Client: The target is Peptidase M23 from Bacillaceae, possibly just one domain of it: MSSLLRGLALVTMWAGIMVMQFNFDLDMSTTRKLKNGLELAVHDAALALNQQELGQGRIVFDQAAALENINKSLQANLHLDGLLKPLPNTFFHNEVEILQVEFIDDSSGVEFPMNFSNSTFNVLETVRGPAVIIVAETESPRFFRGDSMLIRQAVVYEYYRR

The starting minibinder is: QDHHEMKMINELQKLLKAIFKMIAKVAKEIKKAAKGDKKAEKKAEKDFKKLLKMAAKFQRAYIKMRREAARQ

Here is the predicted structure of the unmutated complex.
């Protein structure tokens, strides 16, 4: 009787530790997947260049086209719908929210290199040329929990100046 | 890659839920056995052995998931 009770206590403790480890692994997977998706999205955004400006040797982003590219890239790569909410075959259980998209280009009146900062989202980046910055977040798909973990990532794509 | 990982995560969640249900079942049987129910005592021992098999199955699946994640 006491041996069985001790064994049950040990298995229960083990199960509790597994919940914590599993939740940590889900948080880390969410972080990695969001970052990878955002890196593809920011690259796709940076491809949206104003062609007239490019013909004059200037890199200026077509911001409307870039924003469309971001949304479509996230939909395709993270398996989200048009509102960035989860589709059935996605790792994500919650929507991905874009918090900020920043465009720094030859129309911005800045000299490169420059330091970009945003204290609201704790972003500090040194950019060496025209760049796009995306900040986004989602909730981790944690198991057996009351509190969600917010996962926020910032990514940058930049063109180097010669 | 996400489809395979999602299936592994779903399987692990189902196993862990089943383990917690079995823990609760064994706990109730132990309570009955403490009151002198010899049938409950034997059932508790049987179900605890099943619980250990379920825990081992979860551990193998969890290690497999960790190994596949480390290769990425």

Consultant: Every structure and binding outcome here comes from computation, not from measurement.

Client: The first trial is Q13F, in the binder's first helix. What happens?

Consultant: It is predicted to boost binding, and becomes the working design. Glutamine lies against target F22 and F143; phenylalanine keeps both and also reaches F144. A nonpolar ring probably suits this aromatic patch better than a polar amide does.

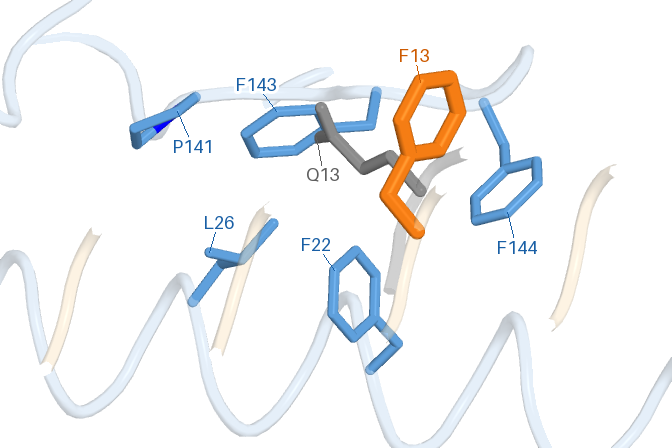
Q13F beside target F22, F143 and F144, with the old side chain gray, the new one orange and target residues blue, as in all close-ups. Here and below, any dashes link polar atoms that lie close in one sampled model; the text follows the consensus of the predictions, so the two can differ.

Client: What about F13W+I23H+F48W?

Consultant: The calculation disfavors it, so the working design stands. W13 gains target L26, H93 and R142 but leaves F144, while W48 keeps the same neighbors. H23 gives up target V11 and hydrogen-bonds to T12. A polar ring beside target L8 may be costly, but the changes cannot be separated.

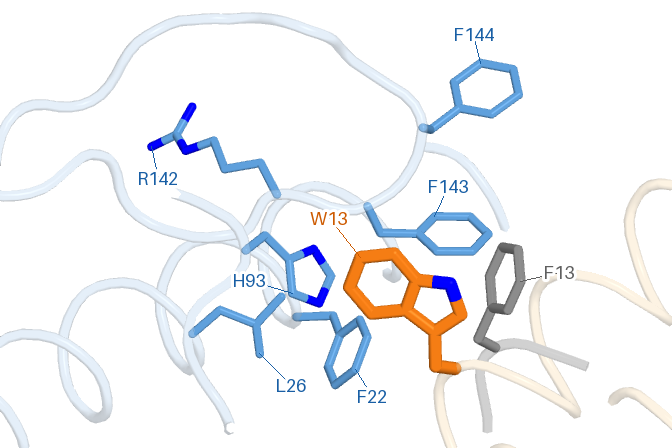
F13W with target F22, L26, H93, R142, F143 and F144.

Client: And F20I+F48Y+R66E?

Consultant: This is expected to reduce affinity and is dropped. I20 loses target A15 and V19, and Y48 loses L8 and V11. In the binder's second helix, E66 replaces a salt bridge to target D25 with a nearby like charge. Thinner nonpolar contact and repulsion could both contribute.

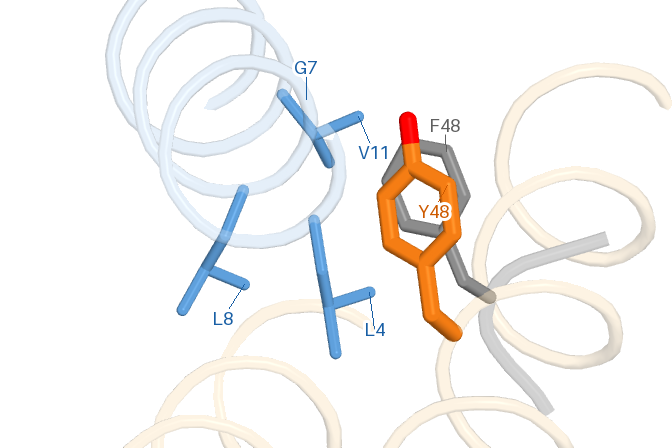
F48Y with target L4, G7, L8 and V11.

Client: How does L16T fare?

Consultant: It is predicted to diminish binding, so leucine stays. L16 touches target M18, V19 and F144, whereas threonine retains only F144. This greasy site seems to need more reach than a short, partly polar side chain offers.

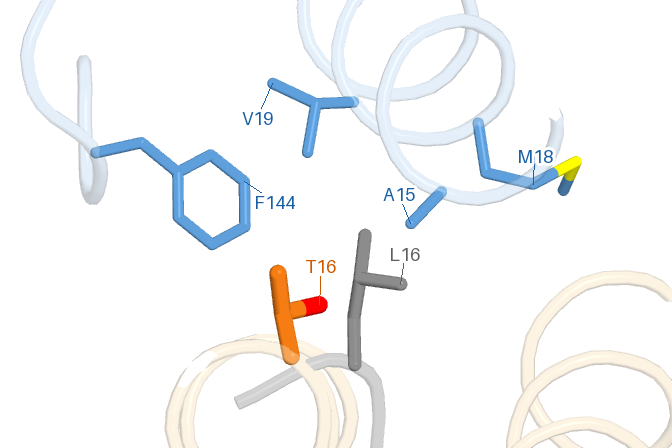
L16T with target A15, M18, V19 and F144.

Client: What does N10D+A44I+Q72N do?

Consultant: The calculation disfavors it, and we set it aside. I44 makes fuller contact with target L4, while D10 and N72 lose faint contacts with target F143 and R32. Binder I9 also leaves target F22 and F143. No single culprit stands out.

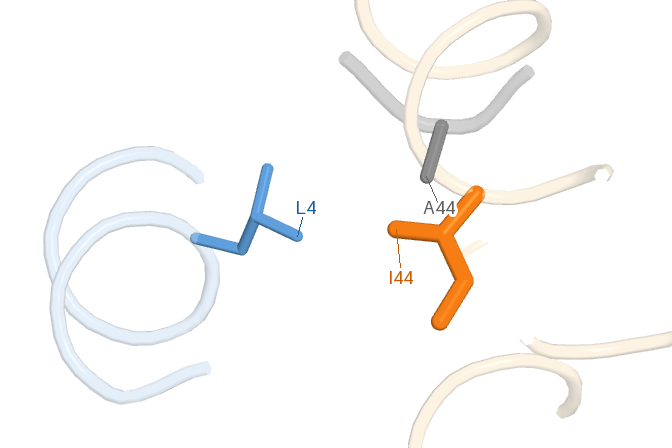
A44I beside target L4.

Client: Suppose we try F20W?

Consultant: Predicted binding is about the same, and F20 stays. Tryptophan keeps target A15 and V19 and trades F144 for T12 and G16. There appears to be room for a larger ring, but no net reward.

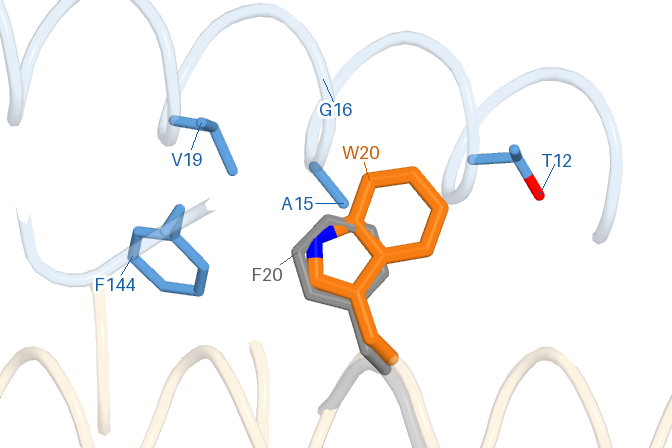
F20W with target T12, A15, G16, V19 and F144.

Client: What comes of E5A+F13Q+L52E?

Consultant: Affinity is expected to fall, so none is kept. Alanine removes E5's salt bridges to target R32 and K33 and its hydrogen bond to S29. Q13 lets go of target F144, and E52 loses a marginal contact with V11. Undoing the favored Q13F plausibly explains some of the decline.

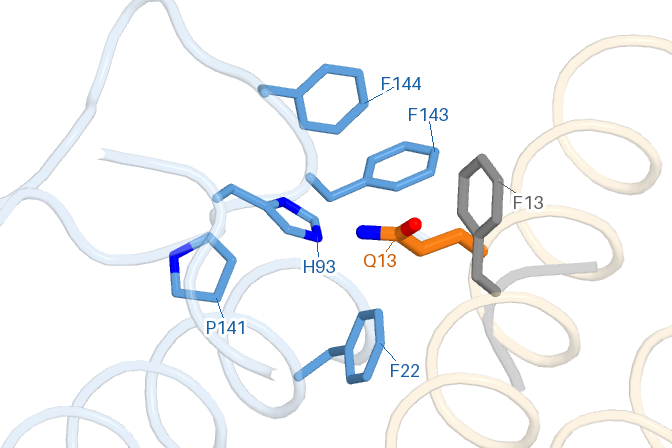
F13Q with target F22, H93, P141, F143 and F144.

Client: How about V26F?

Consultant: The calculation is essentially indifferent, so valine remains. The ring adds target L4 to the existing L8 contact, but binder F48 loses L4 and I23 loses L8. The extra bulk seems merely to redistribute contact.

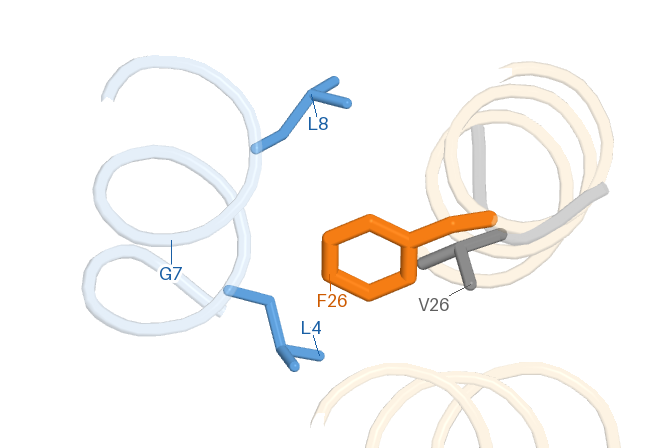
V26F with target L4, G7 and L8.

Client: And the trial with E5Q+L16R+Q72L?

Consultant: It is predicted to diminish binding sharply and is discarded. Q5 exchanges its salt bridges for a hydrogen bond to target K33 and contact with F91, and L72 no longer brushes R32. R16 loses target M18 and puts a charge against V19 and F144. That is a likely liability, given the threonine result, though it is not isolated here.

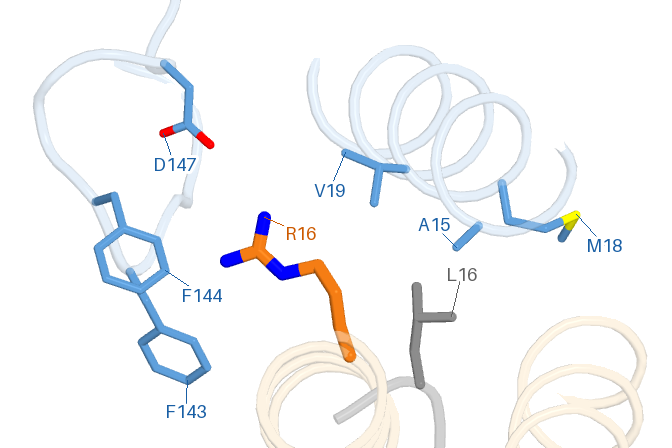
L16R with target A15, M18, V19, F143, F144 and D147.

Client: What does the charge reversal E41K do?

Consultant: It leaves expected affinity about level and is not adopted. Either side chain rests against target M1, which suggests the sign of the charge matters little there.

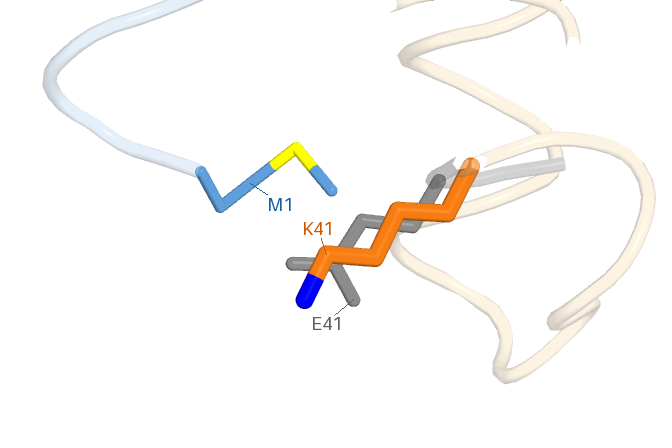
E41K beside target M1.

Client: And N10L?

Consultant: Predicted binding hardly moves, so N10 stays. Leucine only grazes target F143, as asparagine does, and probably sits too far out for its nonpolar surface to count.

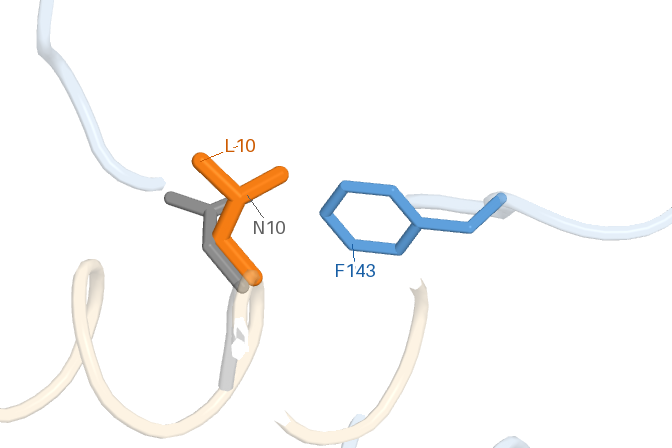
N10L near target F143.

Client: What happens with M6V+K17D+Q59S?

Consultant: This is expected to enhance affinity, and becomes the working design. V6 keeps methionine's contacts with target N89, T90 and F91. D17 lies against target F143, where lysine only skimmed F144, and S59 gives up a hydrogen bond to W14. Binder F13 also trades target F144 for L26, H93 and R142. That reseating may help, but no one change can claim the credit.

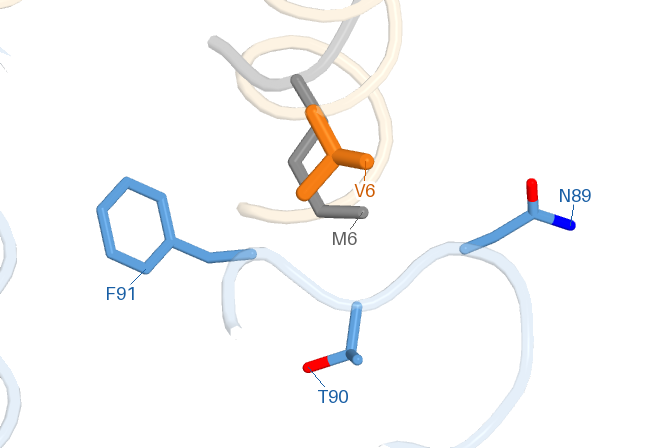
M6V with target N89, T90 and F91.

Client: How does Y62F compare?

Consultant: The calculation rates it about equal, and tyrosine stays. Without the hydroxyl, hydrogen bonds to target D25 and the backbone of Q21 disappear, yet the ring still meets Q21, F22 and D25. The ring apparently matters more than those bonds.

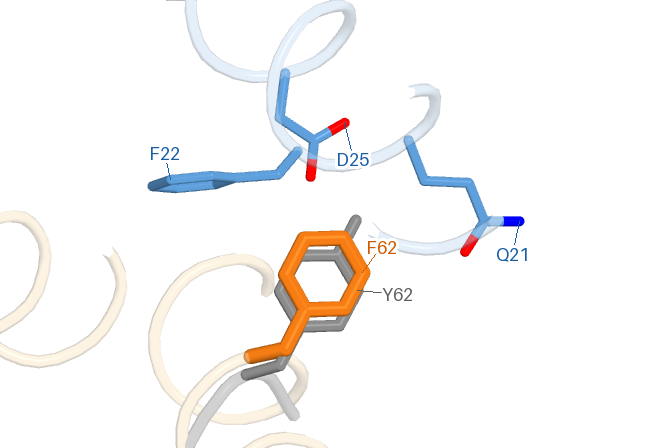
Y62F with target Q21, F22 and D25.

Client: What about I30S?

Consultant: Expected affinity is roughly unchanged, and I30 is retained. Isoleucine nestles against target L4, L5 and L8, which serine scarcely reaches. The contacts do not explain this tolerance; perhaps this end of the interface contributes little.

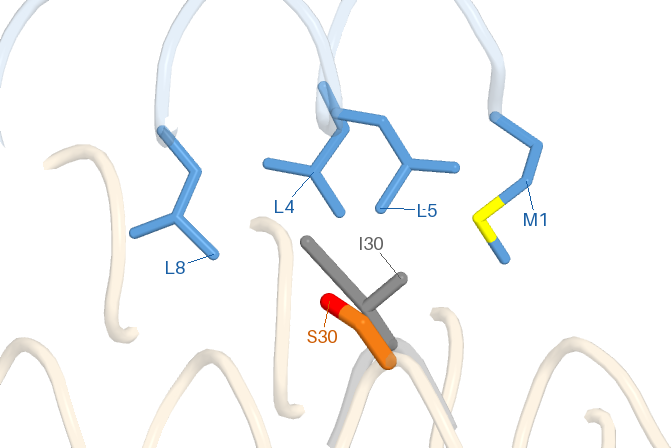
I30S with target M1, L4, L5 and L8.

Client: And R67I?

Consultant: It makes no appreciable difference to predicted binding and is not kept. Neither side chain at this second-helix position holds a lasting contact with the target.

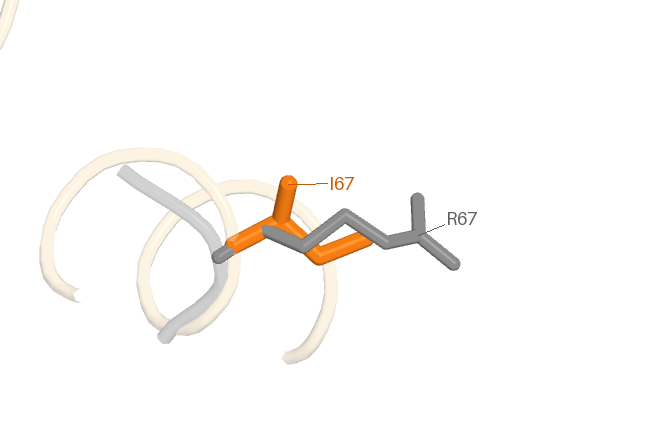
R67I, with no target residue close enough to draw.

Client: What does N10L+E41Q+A44E give?

Consultant: The calculation disfavors it, so the working design holds. L10 just brushes target F143, Q41 loses M1, and E44 presses a charge against nonpolar L4. Binder A33 also leaves target M1. N10L alone was neutral earlier, so suspicion falls on the other two changes.

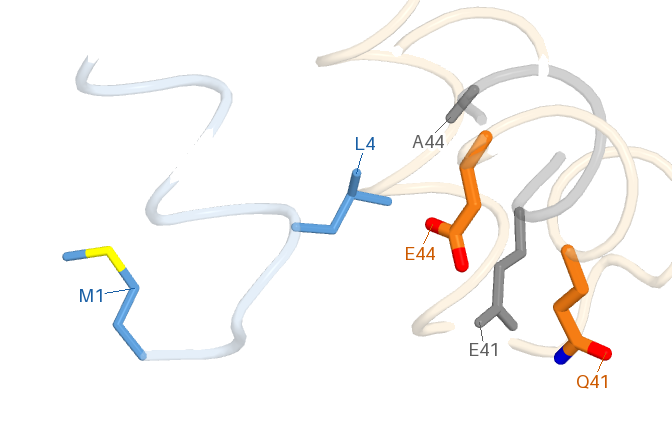
A44E and E41Q with target M1 and L4.

Client: How does F13L+A33D+L51I fare?

Consultant: It is expected to reduce affinity greatly and is dropped. L13 keeps target F143 but loses F22, L26, H93 and R142. D33 still meets target M1, now with a charge, and I51 still meets V11. Losing the ring's reach is a plausible cause, though the other changes may share the blame.

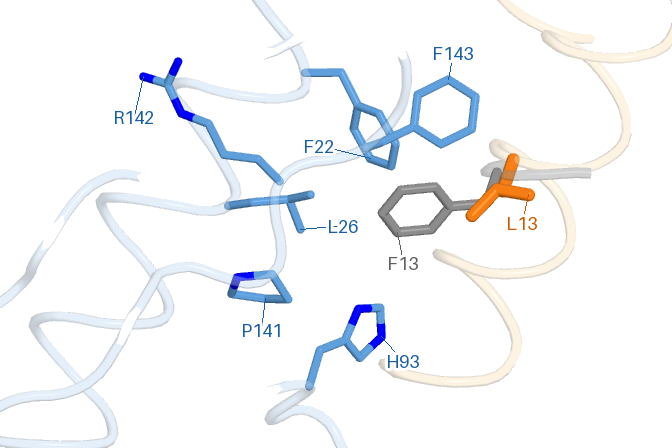
F13L with target F22, L26, H93, P141, R142 and F143.

Client: And S59Q?

Consultant: Predicted binding stays about the same, so S59 remains. Glutamine restores the hydrogen bond to target W14, which serine only grazes. That bond seems dispensable, and the earlier gain probably owes more to M6V, K17D or both than to Q59S.

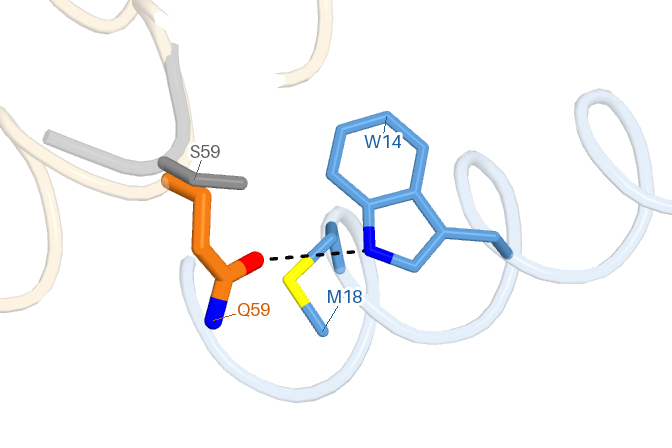
S59Q with target W14 and M18.

Client: Which design is best overall?

Consultant: The one carrying M6V+Q13F+K17D+Q59S. It is predicted to bind far better than the start, with a confidently modelled interface: QDHHEVKMINELFKLLDAIFKMIAKVAKEIKKAAKGDKKAEKKAEKDFKKLLKMAAKFSRAYIKMRREAARQ

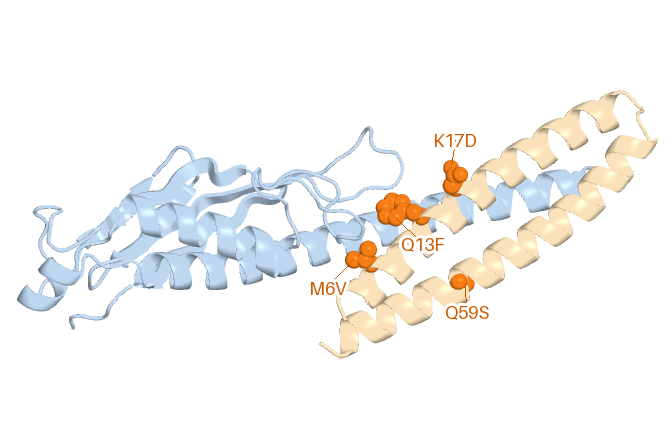
The whole final complex, with the target pale blue, the binder pale orange and side chains that differ from the start as orange spheres.

Client: So what does this target want from a binder?

Consultant: The predictions favor a largely nonpolar face along the target's helical stretch from L4 to L26, extending to the loop around F143. The clearest preferences are phenylalanine at binder position 13, spanning target F22 and F143, and leucine at 16, against V19. Position 20 accepts either phenylalanine or tryptophan, and 62 either tyrosine or phenylalanine. V6 and D17 are favored as part of a combined change.

Binder I23 and F48 cover the region around target L8, while E5 and R66 pair with target K33 and D25. These seem worth keeping, although they were altered only in combinations. Positions 10, 26, 30, 41, 59 and 67 tolerate the single changes tried.

The predictions argue against glutamine at 13 and threonine at 16. Less certainly, they discourage leucine or tryptophan at 13, a charge at 16, bulkier residues at 44, and an acid facing target D25. An added contact or hydrogen bond does not by itself improve predicted binding.